Minibinder recognition of an acidic site on a nucleotidyltransferase domain

A surface that mixes carboxylates with exposed hydrophobic side chains poses a double problem: a binder must cover the nonpolar groups without stripping water from charges it cannot pair. The target here, a nucleotidyltransferase domain-containing protein from the Terrabacteria group, presents such a site, spread over helices, loops and a strand.

Target sequence: MGAEGAREPVTAGAENAPHTGATGIPDQVRSALRACFQAYPWVKRVLVFGSRARGDAEERSDIDLAVEAPGASEHQWLELYFAIEELDTLLKIDLVRLEHASDELRREILSHGVTVYERS

Starting 93-residue minibinder: RADILAALEARFGPDGEEILDYYISMRLPDSPSDPRVSGRRIVLDLDDPEARAIFERFAADIGAVDPNDERAQRKVFRNFERNAFFLVLDRQQ

Here is the predicted structure of the unmutated complex.
Amino acid sequence: MGAEGAREPVTAGAENAPHTGATGIPDQVRSALRACFQAYPWVKRVLVFGSRARGDAEERSDIDLAVEAPGASEHQWLELYFAIEELDTLLKIDLVRLEHASDELRREILSHGVTVYERS
Amino acid sequence: RADILAALEARFGPDGEEILDYYISMRLPDSPSDPRVSGRRIVLDLDDPEARAIFERFAADIGAVDPNDERAQRKVFRNFERNAFFLVLDRQQ
Repeated sequence: MGAEGAREPVTAGAENAPHTGATGIPDQVRSALRACFQAYPWVKRVLVFGSRARGDAEERSDIDLAVEAPGASEHQWLELYFAIEELDTLLKIDLVRLEHASDELRREILSHGVTVYERS
Repeated sequence: RADILAALEARFGPDGEEILDYYISMRLPDSPSDPRVSGRRIVLDLDDPEARAIFERFAADIGAVDPNDERAQRKVFRNFERNAFFLVLDRQQ
């Protein structure tokens, strides 16, 4: 449940970009993501990877997230997937289930990804 | 099938059949945009009355939604996908 309303006020700064911090994800979207993941106790950790983790993302770039969810059923995964699809943002969020990634991709994510959510 | 296809073709023209064929056979969404992630393929059986009902509702909804309302269109597609994926998983237990 987010709002798709206009971002206001967006008035100053040479970049006009939302604050993204170390994750490269706009703060409003990051907060919505964290709230969503917190509702699913089987989500252990989520990392951003790709352009937003490298720092070369543009404002409209996709958000690539790797989700560490050992033992989650396919049913549980689909519930998270559709919860993320219903967030109130126009940015495309591409979820990778870390346990189903190739060994090469998993190593890349774990070596270069930036943690955006971790359950304590 | 023919009534579902007719509704899709009324909205999308010749692409309607391709859209129907896409939604009959889909991948579970583990990361459909990255080939380095393996998603299991699922198939909807149009002989299953519940699967037909889901497709018929999708065709009616897409035919009724304003083609300029992208948010409403996205929601129709997502509701269909949600119902279809969960139906297939429920059938496999």

The binder's fourth helix lies along the target helix bearing L78 and F82, while a binder loop reaches toward target V96 and H100. All structures and binding changes described here are computed from modelled interfaces, and none is measured. Each trial mutates the best design so far, called the template, and is compared with it.

Trial 1. The R74→I variant's predicted affinity for the target falls sharply. Binder R74, in the fourth helix, only grazes target E85, and the variant cannot be placed reliably. So slight a contact does not explain the loss, though removing positive charge near an acidic surface may contribute.

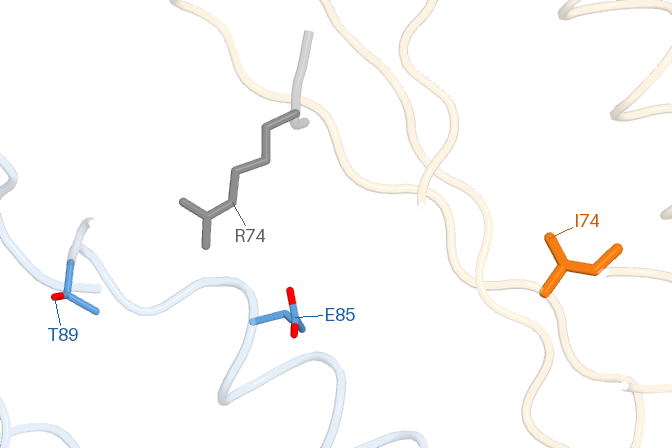
Binder R74→I overlaid on the template pose, with the old side chain gray, the new one orange, and target E85 and T89 blue. Each close-up shows one of several predicted models, with close polar atoms joined by dashes; the discussion ignores those that don't recur across predictions.

Trial 2. F85→Y is predicted to weaken binding. The fourth-helix phenylalanine rests against target L78 and F82, whereas tyrosine yields no dependable pose. Its added hydroxyl is plausibly costly to bury in this nonpolar patch.

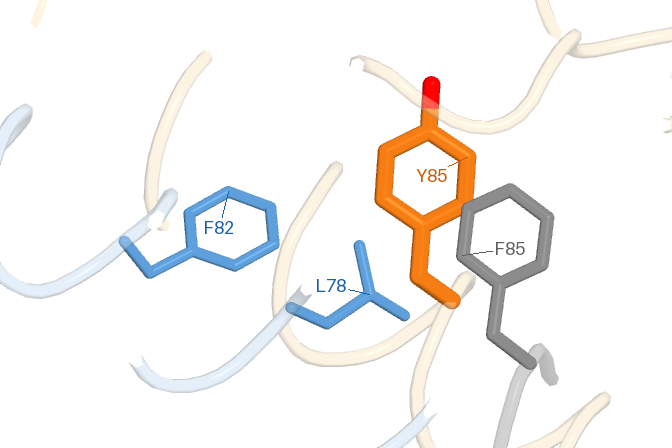
Binder F85→Y with target L78 and F82.

Trial 3. For D34→W, the computed result is poorer binding. This loop aspartate only brushes target L105, and the variant's placement is uncertain. The contacts offer little explanation, although a bulky indole might disturb the loop.

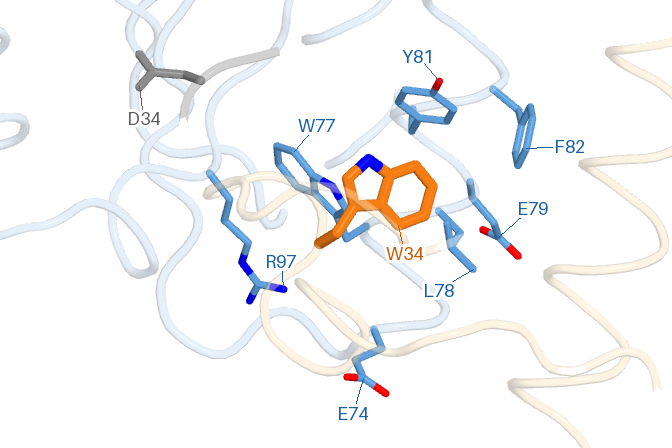
Binder D34→W overlaid on the template pose, with target residues including W77, L78, Y81 and F82.

Trial 4. Together, R71→N and F86→H make for a worse predicted binder. In the template's fourth helix, R71 forms a salt bridge with target D88, and F86 lies against target H75, L78 and E79. No reliable pose emerges, and the lost charge, the more polar ring or both could be responsible.

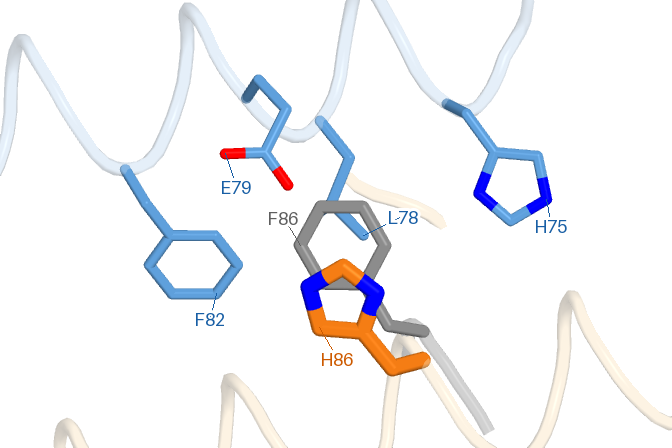
Binder F86→H with target H75, L78, E79 and F82.

Trial 5. Calculations indicate that V37→L disfavors complex formation. The loop valine nestles among target V96, H100 and A101. Leucine is also hydrophobic but gives no settled pose, suggesting that shape matters in this space.

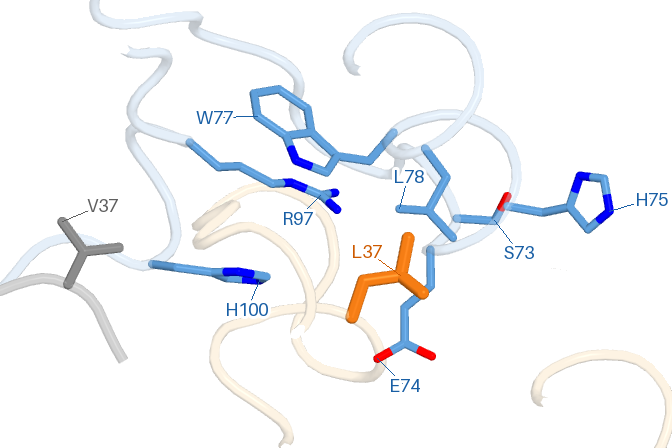
Binder V37→L overlaid on the template pose, with target residues including W77, R97 and H100.

Trial 6. The S31→T variant's modelled affinity decreases. The loop serine sits against target V96, while threonine's contacts cannot be assigned. Since the hydroxyl is retained, the extra methyl group may crowd the site or restrict the backbone.

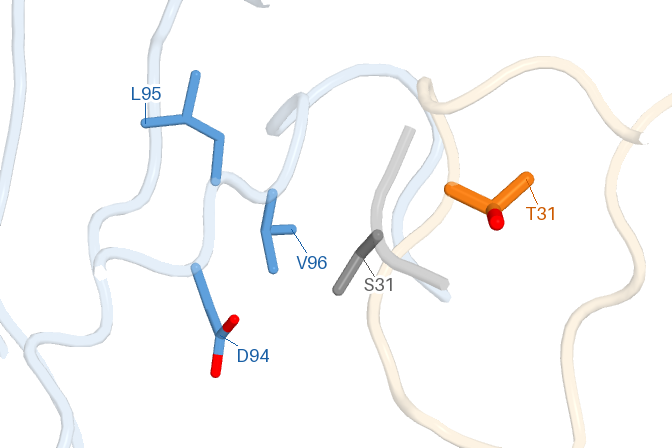
Binder S31→T with target D94, L95 and V96.

Trial 7. D30→E with V37→I is predicted to weaken binding. Binder D30 makes a backbone hydrogen bond with target R97 and both touches and hydrogen-bonds to target H100, which binder V37 also contacts. The variant has no trustworthy pose. Each loop side chain gains a carbon, and either might spoil the fit.

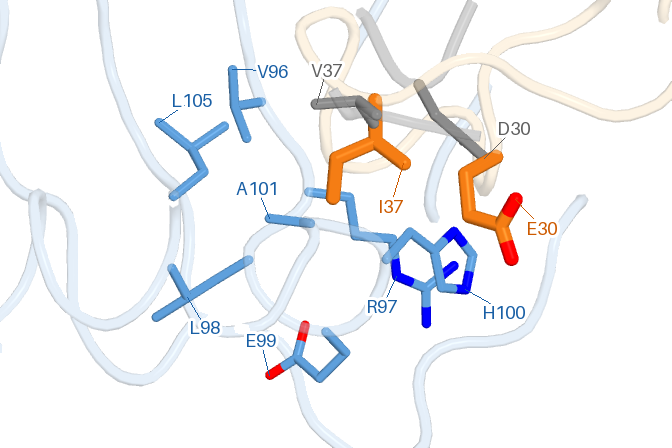
Binder D30→E and V37→I overlaid on the template pose, with target residues including V96, R97, H100 and A101.

Trial 8. With D30→N, computed binding is essentially unaffected, and the template is kept. Asparagine gives up the hydrogen bonds to target R97 and H100 and only skims W77 and H100, while binder V37 loses target A101. In apparent compensation, binder S38 hydrogen-bonds to the target H100 backbone and binder R71 meets target L90.

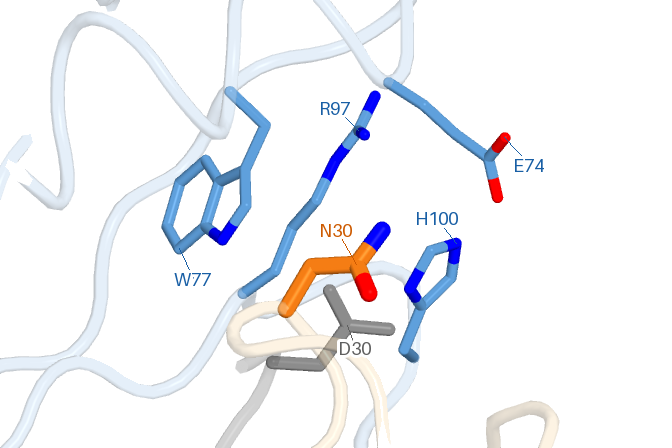
Binder D30→N with target E74, W77, R97 and H100.

Trial 9. L28→Q makes for a worse binder in the model. This first-strand leucine leans on target L78, and the variant cannot be positioned with confidence. A polar amide is probably a poorer partner for that hydrocarbon side chain.

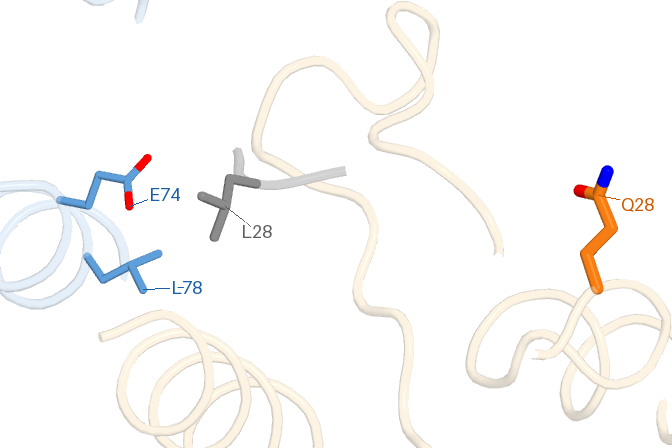
Binder L28→Q overlaid on the template pose, with target E74 and L78.

Trial 10. Calculations indicate that V37→D with R71→E disfavors association. One mutation replaces the loop valine beside target V96, and the other reverses the charge paired with target D88. No clear pose results. Charge burial and repulsion are both plausible, but their effects cannot be separated.

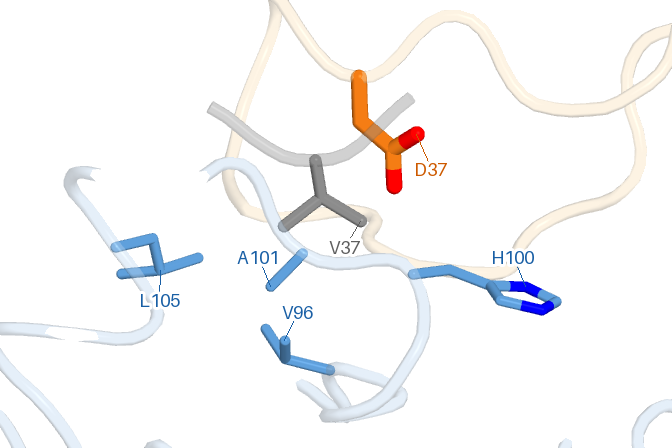
Binder V37→D with target V96, H100, A101 and L105.

Trial 11. The S31→D variant's predicted affinity drops. Serine's contact with target V96 gives way to an uncertain arrangement. Aspartate may be too large for this loop position, or be repelled by nearby target D94.

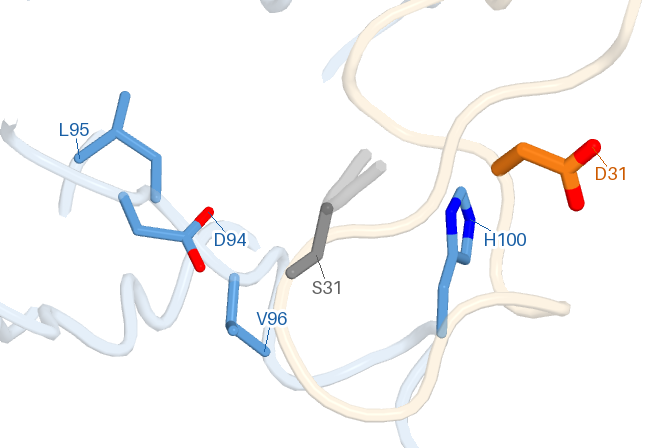
Binder S31→D overlaid on the template pose, with target D94, L95, V96 and H100.

Trial 12. L89→Y is expected to weaken binding. Near the end of the fourth helix, leucine fits against target E74 and L78. Tyrosine produces no convincing pose, perhaps because its long, rigid side chain cannot fit between the helices.

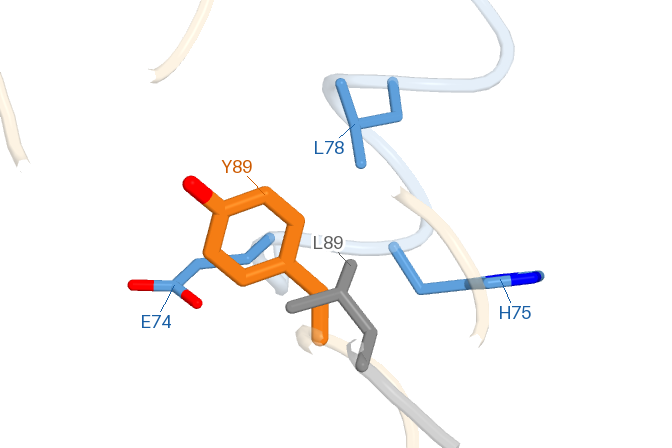
Binder L89→Y with target E74, H75 and L78.

Trial 13. For R78→Y, the prediction is much poorer binding. This fourth-helix arginine forms a salt bridge with target E85, and the variant's binding mode is unresolved. A neutral ring presumably cannot replace a flexible cation facing the target's acids.

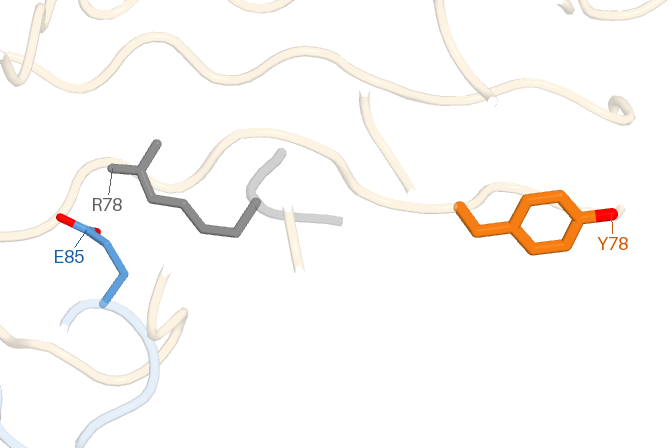
Binder R78→Y overlaid on the template pose, with target E85.

Trial 14. S31→D with R71→K makes for a worse modelled binder. The original residues contact target V96 and D88, respectively, and the variant lacks a reliable pose. Because S31→D is unfavorable alone, this trial cannot show whether lysine can stand in for arginine.

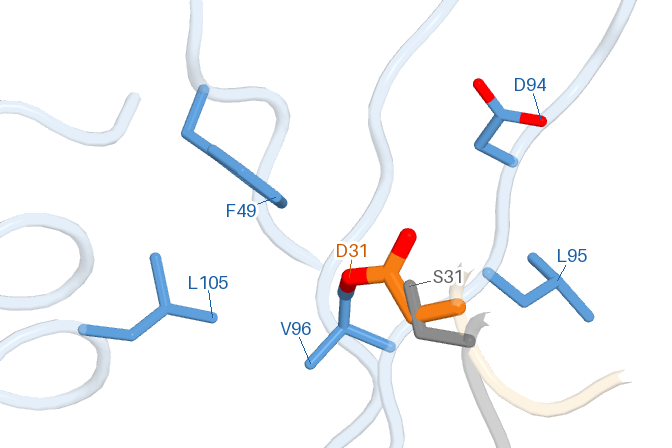
Binder S31→D with target F49, D94, L95, V96 and L105.

Trial 15. Calculations indicate that D30→P with L89→V favors complex formation, and both enter the template. In the loop, proline gives up aspartate's bonds to target R97 and H100 and makes no lasting contact. On the helix, valine keeps target E74 and L78 and adds H75. Binder D90 gains a hydrogen bond to target H75 and binder F86 reaches target F82, while binder P29 and V37 lose target W77 and A101, respectively. Valine may let the helix seat more closely and proline may stiffen the loop, but neither can be credited alone.

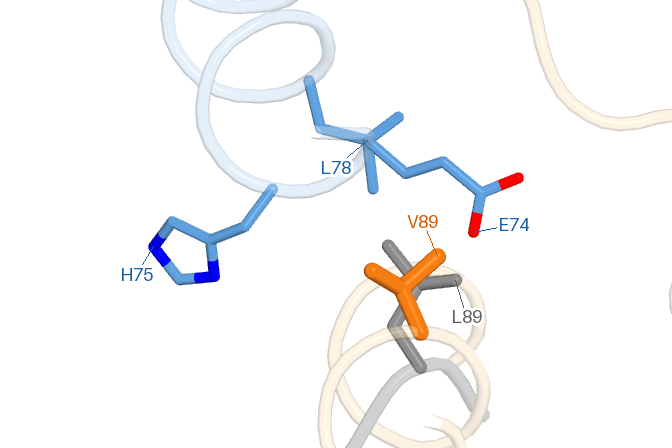
Binder L89→V with target E74, H75 and L78.

Trial 16. With P30→G and R40→M, predicted affinity decreases from that of the new template. Glycine makes only glancing contact with target L95, V96 and R97. In the second strand, methionine forfeits arginine's salt bridge to target E74 and finds no stable partner, while binder F86 loses target F82. The missing ion pair, a looser loop or both may be the cause.

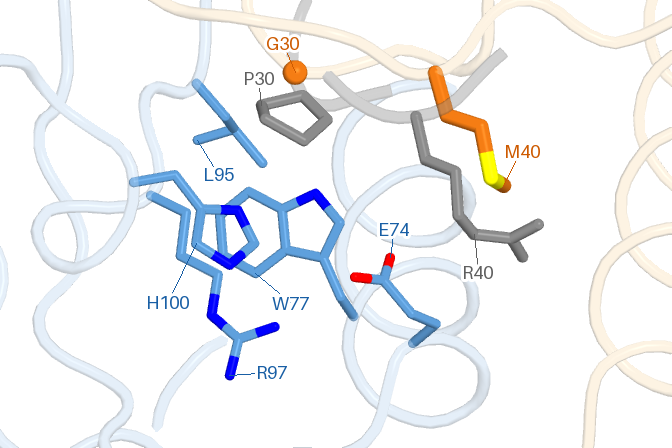
Binder P30→G and R40→M with target E74, W77, L95, R97 and H100.

Trial 17. E81→R is predicted to strengthen binding and is carried forward. Both side chains reach from the fourth helix to target F82, but arginine adds a salt bridge with target E85, probably turning repulsion into attraction. Binder R78 trades its own bridge to E85 for packing against target E85 and E86, and binder F86 loses contact with target F82.

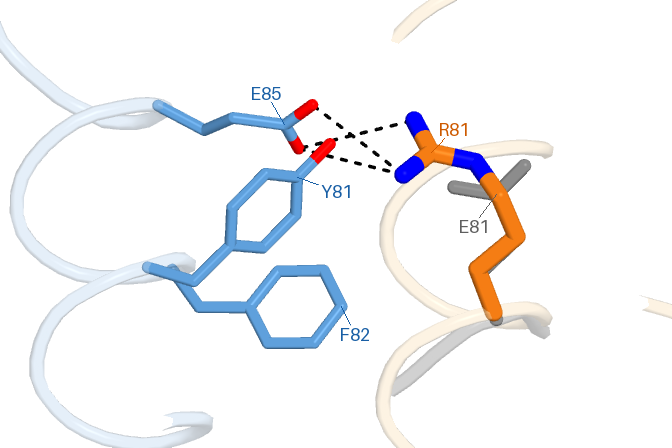
Binder E81→R with target Y81, F82 and E85.

Trial 18. For S31→G, the computed result is improved binding, and the mutation is retained. In this template serine only grazes target L95, and glycine lightly touches target Y81 and L95. Elsewhere, binder R74 gains a hydrogen bond to the target T89 backbone and contact with target L90, while binder L28 leaves target L78. The benefit seems indirect: a smaller, more flexible residue may let the binder settle, consistent with the earlier losses for threonine and aspartate.

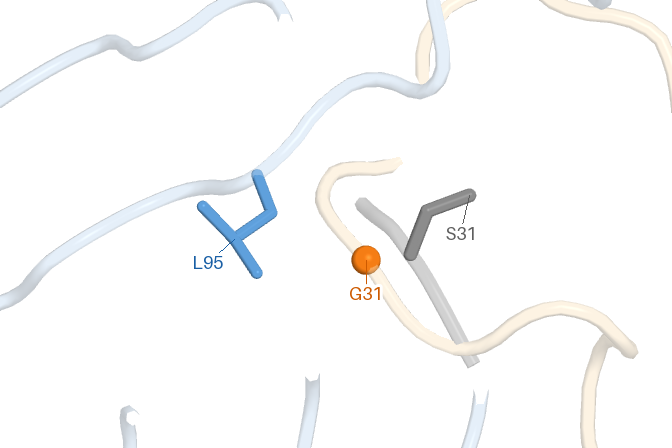
Binder S31→G with target L95.

The best design combines D30→P, S31→G, E81→R and L89→V. It has a confidently modelled interface and is predicted to bind far better than the starting design.

Final sequence: RADILAALEARFGPDGEEILDYYISMRLPPGPSDPRVSGRRIVLDLDDPEARAIFERFAADIGAVDPNDERAQRKVFRNFRRNAFFLVVDRQQ

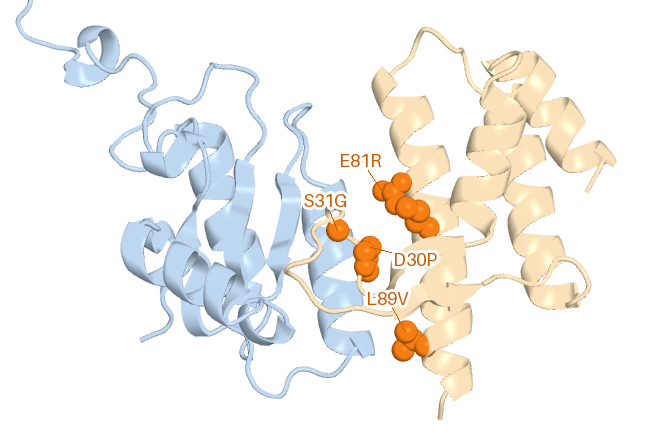
The final complex, with the target pale blue, the binder pale orange and the side chains that differ from the start as orange spheres.

Against this target, the predictions favor a helix with a nonpolar patch next to a run of positive charges. Binder F85, F86 and V89 together cover target H75, L78 and F82, with binder D90 hydrogen-bonding to H75. Binder R71, R81 and R82 pair with target D88, E85 and E86, respectively. Binder R74 and R78 engage the same stretch, and replacing them causes the largest predicted losses. Outside the helix, binder R36 and R40 pair with target E108 and E74.

In the binder loop, the predictions favor compact residues: glycine at 31, valine at 37 against target V96 and H100, and proline at 30, which in the final model rests on target L78 and Y81. Binder R36 and S38 add backbone hydrogen bonds with target S102 and H100. The calculations argue against uncharged replacements for binder R74 or R78, added bulk at 31, 34, 37 or 89, and greater polarity at 28 or 85.